The target is a MarR family protein, one of a large group of bacterial regulators that typically bind DNA as dimers. The sequence modelled here may be a single domain of it.

Target sequence: MSNKNKAVSVAALRRHAPEELITFRVSVLSQLLARVVESSVSQELGLSSRQWRLLVILNRLGPSTSGQVAAATHLDHSQVSRASYELTEKGLIAMATDSGDRRRQLLSATEAGIALLRQGIVGSMARQDRLRSTLSDADYEAFGRVLAVLSDEAHAMLEEGRKPK

The binder is a 91-residue minibinder built from three helices.

Starting design: MVEEFRAFVKEQERIVDELERYPDEPDAVDVAGDTMWQAFQAALPMDFIIDELKKHEPGDPEAQEAVVELKELVALADRLIERATEFLARH

Computed backbone of the complex, before any changes:
Amino acid sequence: MSNKNKAVSVAALRRHAPEELITFRVSVLSQLLARVVESSVSQELGLSSRQWRLLVILNRLGPSTSGQVAAATHLDHSQVSRASYELTEKGLIAMATDSGDRRRQLLSATEAGIALLRQGIVGSMARQDRLRSTLSDADYEAFGRVLAVLSDEAHAMLEEGRKPK
Amino acid sequence: MVEEFRAFVKEQERIVDELERYPDEPDAVDVAGDTMWQAFQAALPMDFIIDELKKHEPGDPEAQEAVVELKELVALADRLIERATEFLARH
């Protein structure tokens, strides 16, 4: 047991832990902004967050197996299956048997699904404009610089943890 | 807008480079998936913006310069998605 460790209390560390404050505040804001963006688009379009995510990914990838979708969405296979069924019922995706392997189903966005995505993008961009409008040009610029500085430091901290030996 | 997307794509590239350099880190699979989702989300409005600029601002040189750069950044984002997908397939 070190006298150094006894001289530094947990309460003193909490009062002087600016790194924890930065990390906590960024995490909370990130969660809020993600919820605003995904929830608003989902609510405006009548889709859950999982349904929206699946549709976005199929639009970009084209015809995909449920396994490929699960990997890209961070959803397990049962969640993908459920969201896929719901989107098929809405006519927003199609399910077809893979001609090369009849045990596999390919998922793809329909024309209606793509049209709904475009509608959702318009709403999402309006919300981005709303967030931007709360900031002066100077504050927006400073925000960009702060993000870059903290990102660079985070990468450096991760690299130090990777030292050989 | 273009500047922010460029910064985003550059950050995603750093993350994917690190995944490939240090593939055995315990959170690597989660990081790969998160990076893919962020790239999917960011690319979606860029495709829309590219189409709108081409349709409604065809004679504006500044707008067409932005279209060129946005297309390049989207292509980079697509390559990052491919790299993360390959990482997930192997891990």

The site on the target is mostly helical and mixes two kinds of surface. One is greasy: W52, V56, I57, L61, L117, I121, V122 and M125. The other is charged, with R53, R60, R118 and R162 supplying positive charge and D152 and E159 negative. H74 and H155 sit towards the edges.

In the starting design, binder helix 2 covers the greasy part through W37, F40, L44, F48 and I49. Binder D47 and D78 both pair with target R60, while helix 1 and the loop after it reach Y140, H155 and R162. Every structure and every change in binding described here was computed, not measured in a lab.

## Trial 1: I15F + A43L + L44K

Logged I15F + A43L + L44K. Predicted affinity for the target: much worsened. The reference remains the starting design. There, L44 sits on target W52, V56 and I121, A43 rests on R60, and I15 only grazes H155. The mutant yields no dependable pose, so its new contacts can't be read. One plausible factor is K44, which would put a charge against a greasy patch.

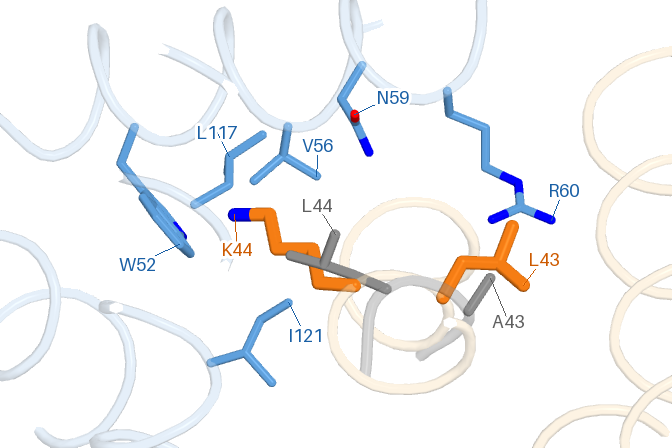
Binder mutations A43L and L44K laid onto the earlier design's pose, with old side chains in gray, new ones in orange, and target residues W52, V56, N59, R60, L117 and I121 in blue. Here and below, any dashes link polar atoms that lie close in one sampled model; the discussion ignores those that don't recur across predictions.

## Trial 2: P45M + K55E

The P45M + K55E pair boosts predicted affinity for the target, and both mutations carry forward into the reference. P45, on helix 2, only grazes target I121; M45 settles against M125 instead. Position 55 has no steady contact before or after. The longer, greasy methionine probably suits this surface, though the pair was never split.

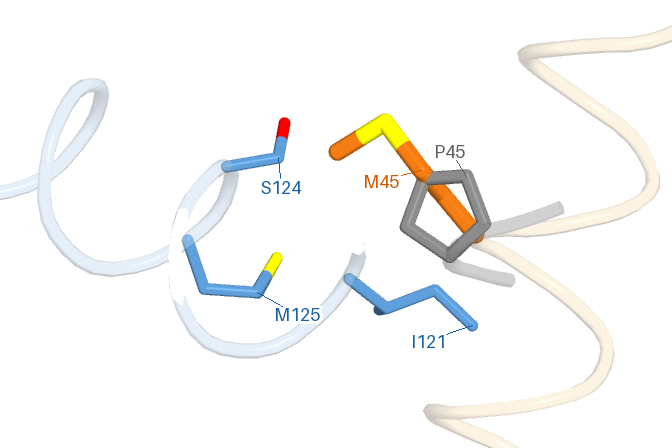
Binder mutation P45M beside target residues I121, S124 and M125.

## Trial 3: E25L + V74I

With E25L + V74I, the binder likely ranks below the reference, which stays as it was. E25, in the loop after helix 1, forms a salt bridge with target R162. L25 still packs against that arginine but can't pair with its charge, which may be the cost. Position 74, on helix 3, grazes R60 either way.

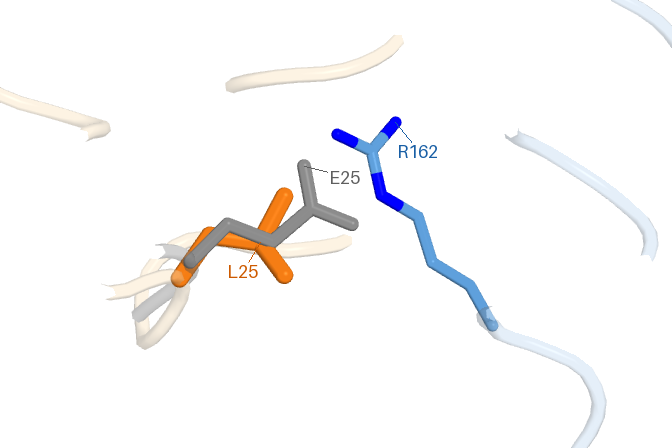
Binder mutation E25L facing target residue R162.

## Trial 4: E25A + D47L

E25A + D47L is a predicted loss for binding, so the reference holds. Two salt bridges disappear: E25 with target R162, and D47 with target R60. A25 and L47 only skim those arginines, and neighbouring A43 loses its packing on R60 as well. The missing negative charges likely matter, but the trial can't say which counts more.

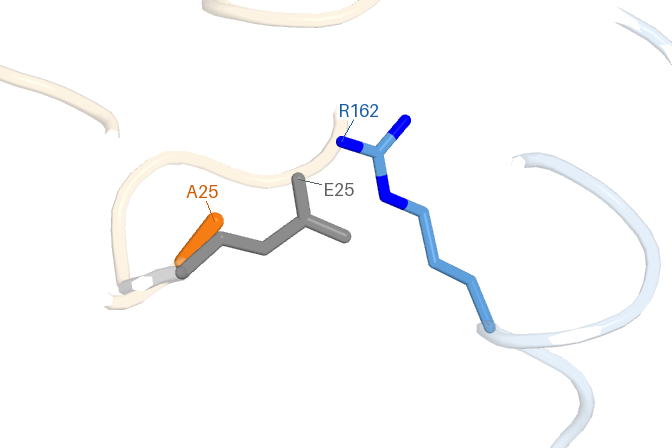
Binder mutation E25A facing target residue R162.

## Trial 5: G33Y + H56N + A84L

Logged G33Y + H56N + A84L. Predicted affinity for the target: improved. All three mutations join the reference. G33, near the start of helix 2, just reaches target H74, whereas Y33 packs on A72, T73 and H74. Positions 56 and 84 touch nothing steadily before or after, yet binder E52 gains a salt bridge with target R118. The broad aromatic ring is a likely contributor, not a proven one.

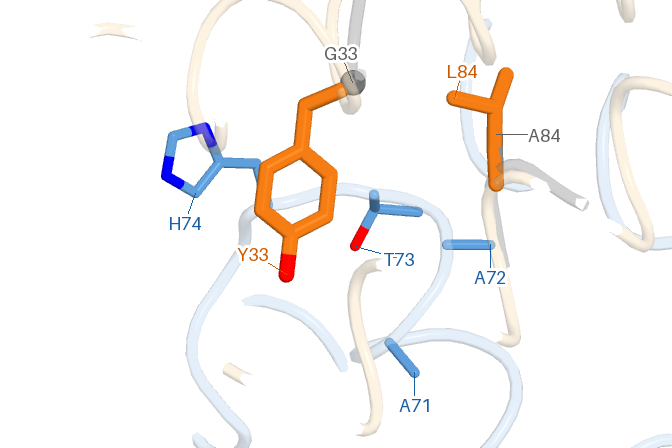
Binder mutations G33Y and A84L, with target residues A71, A72, T73 and H74.

## Trial 6: E25D + A43L + D51E

The E25D + A43L + D51E combination spares predicted affinity for the target, leaving it about level with the reference, which is kept. D25 still pairs with target R162, E51 still pairs with R118, and L43 still packs on R60. Binder L44 also picks up W52. Keeping both negative charges probably explains the tolerance.

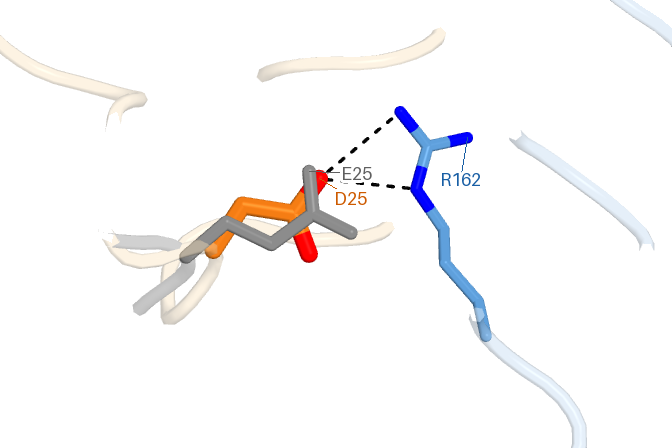
Binder mutation E25D facing target residue R162.

## Trial 7: E18L + A43L + D47L

With E18L + A43L + D47L, the binder likely ranks far below the reference, which is unchanged. In the reference, E18 hydrogen-bonds to target H155 and forms a salt bridge with R162, while D47 pairs with R60. The mutant gives no trustworthy pose, so its contacts stay unknown. Removing two acids that face arginines is a reasonable suspect.

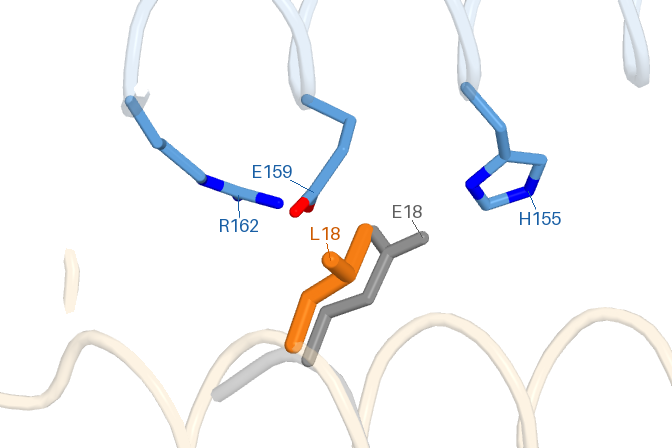
Binder mutation E18L laid onto the earlier design's pose, with target residues H155, E159 and R162.

## Trial 8: Q41F + D51E

Q41F + D51E is predicted to be binding-neutral, and the reference stays. Q41, on helix 2, has no steady partner; F41 finds target W52. E51 keeps the salt bridge to R118 that D51 makes. Meanwhile, binder F48 lets go of V122. The new aromatic contact may simply be offset by that loss.

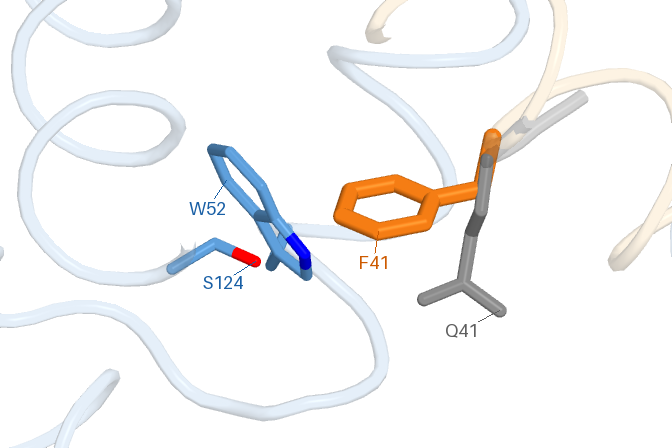
Binder mutation Q41F near target residues W52 and S124.

## Trial 9: R14F + Y33Q

Logged R14F + Y33Q. Predicted affinity for the target: worsened. The reference is kept. R14, on helix 1, pairs with target D152 and packs on H155; F14 packs on H155 and L158 but has no charge to offer D152. Q33 trades the tyrosine's packing on A72 and T73 for hydrogen bonds to H74 and the backbone of A71. Binder D34 also gains hydrogen bonds to H74, but E11 and E18 loosen from H155. The lost salt bridge may outweigh the new polar contacts.

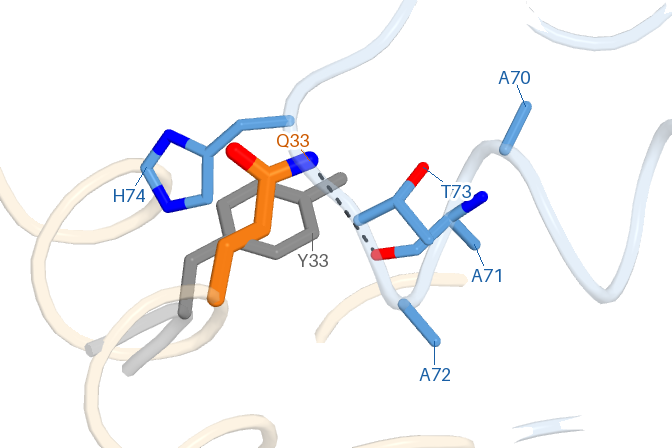
Binder mutation Y33Q among target residues A70, A71, A72, T73 and H74.

## Trial 10: F40Y + F48V

The F40Y + F48V pair boosts predicted affinity for the target, and both mutations enter the reference. On paper they give up contact: Y40 keeps target I57 and R60 but drops L61 and A72, while V48 keeps R118 and I121 but drops V122 and M125. Y33 now touches only H74. Elsewhere, L44 reaches L117, M45 reaches I121, and E55 forms a salt bridge with R118. That extra charge pairing may help, but the contacts don't settle the matter.

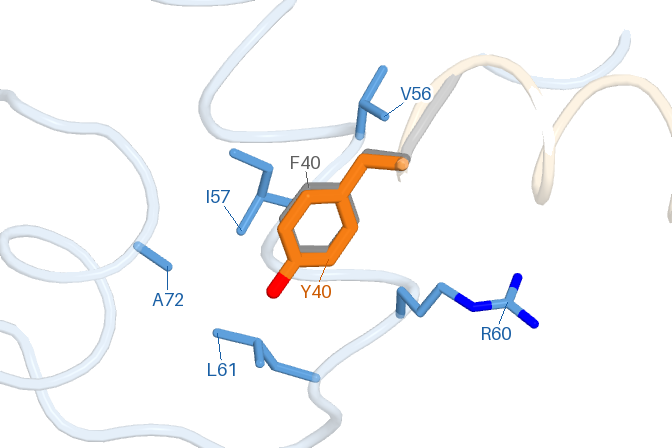
Binder mutation F40Y against target residues V56, I57, R60, L61 and A72.

## Trial 11: I15F + D78T

With I15F + D78T, the binder likely ranks below the reference, which holds. F15 packs on target H155, where I15 only brushes it, but E18 loses its own packing there. On helix 3, D78 forms a salt bridge with target R60, and T78 keeps just a hydrogen bond. Swapping a charged partner for a neutral one is a likely part of the cost.

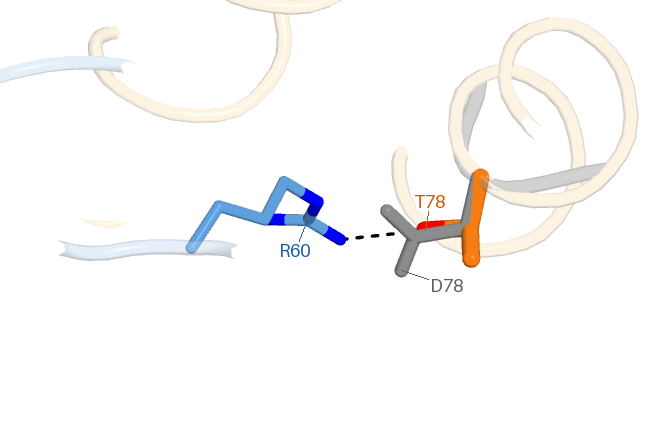
Binder mutation D78T facing target residue R60.

## Trial 12: R21K + E25M + Y33M

R21K + E25M + Y33M is a predicted loss for binding, and the reference stays. K21 gains a salt bridge with target E159, and M33 still packs on H74. M25, however, hardly meets R162, where E25 both packs and pairs. E18 also loses H155, and L44 loses L117. The vanished charge at position 25 is a plausible reason, with the other changes muddying the picture.

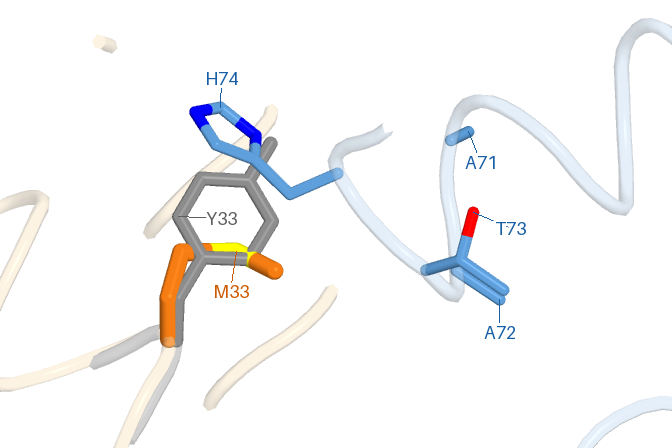
Binder mutation Y33M near target residues A71, A72, T73 and H74.

## Trial 13: E4D + A43Q + M45A

Logged E4D + A43Q + M45A. Predicted affinity for the target: worsened. The reference is retained. D4 keeps the hydrogen bond to target Y140 but not the packing. Q43 adds a hydrogen bond to R60, A45 still touches I121, and L44 gains W52. Shorter side chains at positions 4 and 45 may fill the interface less well, though the contact changes are small.

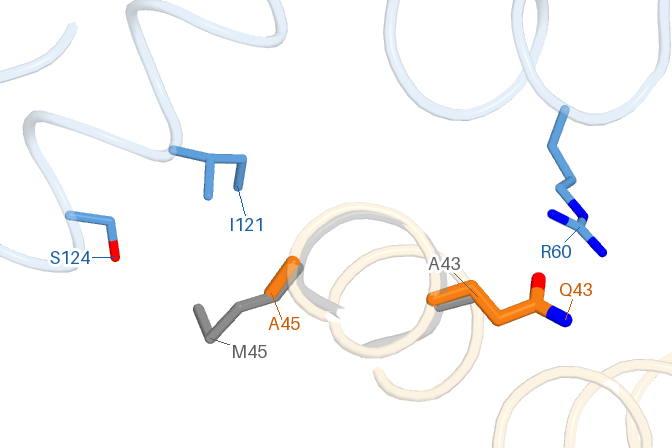
Binder mutations A43Q and M45A, with target residues R60, I121 and S124.

## Trial 14: E18L + M45F

The E18L + M45F pair spares predicted affinity for the target, so the reference is neither beaten nor replaced. L18 gives up H155 and packs on L158 and E159 instead. F45 holds I121 and adds M125. Binder R21 gains a salt bridge with E159, while Y22 loses its packing there. The larger greasy side chain at 45 may help pay for the lost contacts at H155.

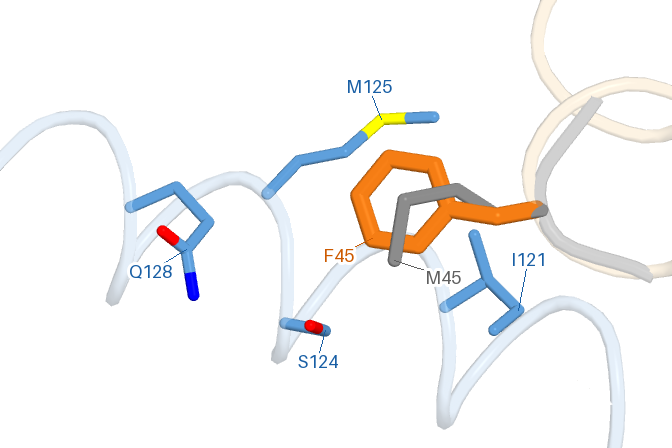
Binder mutation M45F among target residues I121, S124, M125 and Q128.

## Trial 15: Y22Q + M36I + D78S

With Y22Q + M36I + D78S, the binder likely ranks far below the reference, which is kept. Q22 still packs on target R162 but loses E159, I36 only skims A72, and S78 has a hydrogen bond to R60 in place of a salt bridge. E25 also lets go of R162 entirely, and L44 loses L117, while R21 gains E159. Weaker charge pairing with two arginines probably accounts for some of the drop.

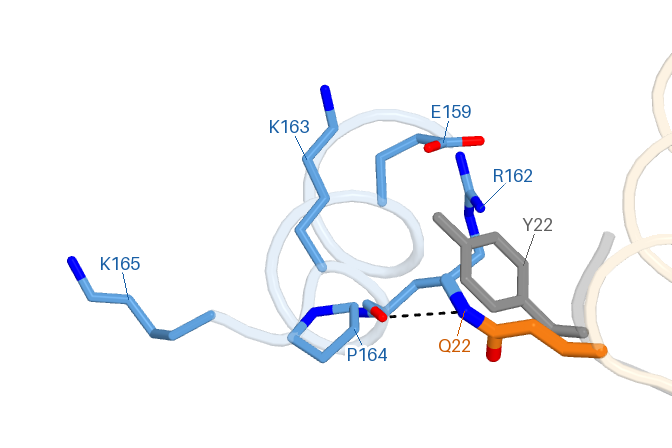
Binder mutation Y22Q beside target residues E159, R162, K163, P164 and K165.

## Trial 16: D51N + D78N

D51N + D78N is a large predicted loss for binding, and the reference stands. N51 has no steady contact where D51 pairs with target R118, and the salt bridges from E52 and E55 to R118 vanish too. N78 keeps only a hydrogen bond to R60. V48 swaps R118 for M125. Asparagine is close to aspartate in size but neutral, so lost charge is the likely culprit.

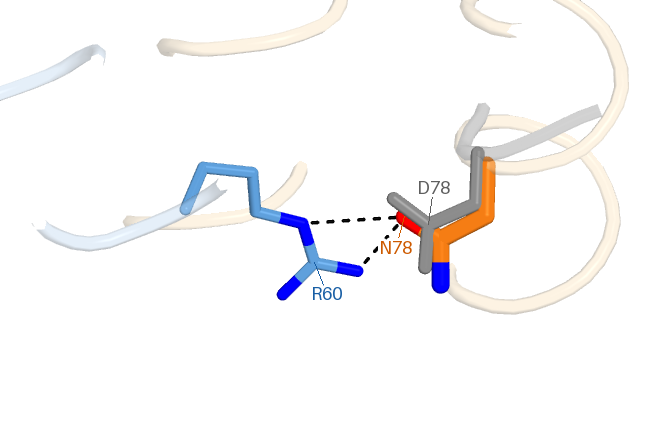
Binder mutation D78N facing target residue R60.

## Trial 17: Y33R + I81L

Logged Y33R + I81L. Predicted affinity for the target: worsened. The reference is unchanged. R33 still packs on target H74, as Y33 does, and L81 loses only a grazing touch on R60. The contacts explain little here; losing the aromatic ring at position 33 is one possibility.

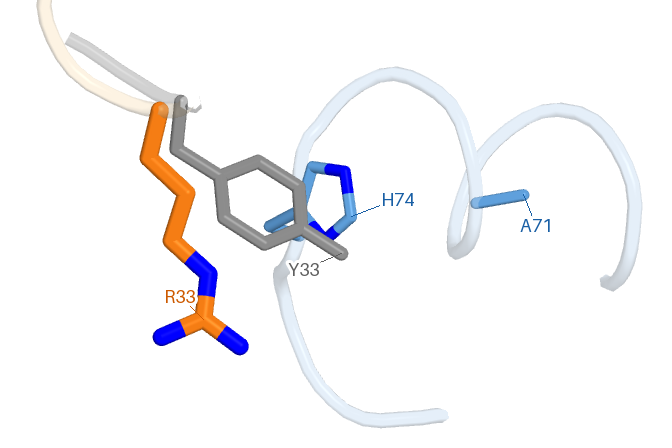
Binder mutation Y33R near target residues A71 and H74.

## Trial 18: E18D + D78N

The E18D + D78N pair compromises predicted affinity for the target, so the reference stays. D18 leaves H155 for a salt bridge with R162, but it also sits near E159, a like charge. N78 again keeps a hydrogen bond to R60 without the salt bridge, and E25 loses its packing on R162. Like charges crowding at E159 may add to the cost.

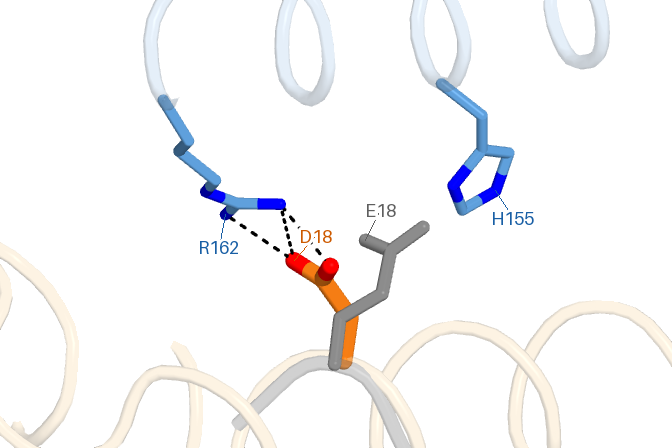
Binder mutation E18D near target residues H155 and R162.

## The final design

The last reference is the overall best. It carries P45M, K55E, G33Y, H56N, A84L, F40Y and F48V, and is predicted to bind far better than the starting design.

Final design: MVEEFRAFVKEQERIVDELERYPDEPDAVDVAYDTMWQAYQAALMMDVIIDELKENEPGDPEAQEAVVELKELVALADRLIERLTEFLARH

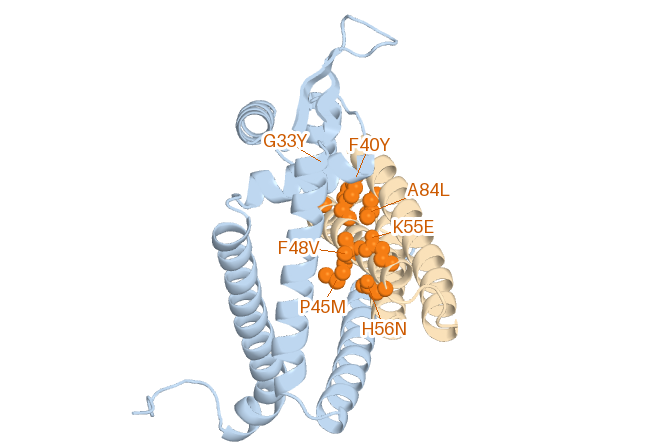
The whole final complex, with the target in pale blue, the binder in pale orange, and the side chains that differ from the start as orange spheres.

## What this target wants from a binder

The predictions favor negative charge opposite the target's arginines. At position 25, facing R162, aspartate holds up, while leucine, alanine and methionine all appear in weaker mutants. At 78, facing R60, threonine, serine and asparagine each keep a hydrogen bond, yet every mutant carrying one ranks lower. D47 looks similar, and D51 tolerates glutamate but not, it seems, asparagine. These changes always came with others, so the pattern is suggestive.

Helix 2 also needs a greasy face. Leucine at 44 suits the patch around V56 and I121, and a lysine there is best avoided. Position 45 favors methionine or phenylalanine over alanine. More contact isn't always better, though: tyrosine at 40 and valine at 48 arrive together in a stronger design despite touching less.

Near H74, tyrosine at 33 is the safest choice, since glutamine, methionine and arginine all appear in weaker mutants. Position 18 is less clear: leucine is tolerated in one combination and part of a severe loss in another. Whether any of these designs truly binds remains to be tested.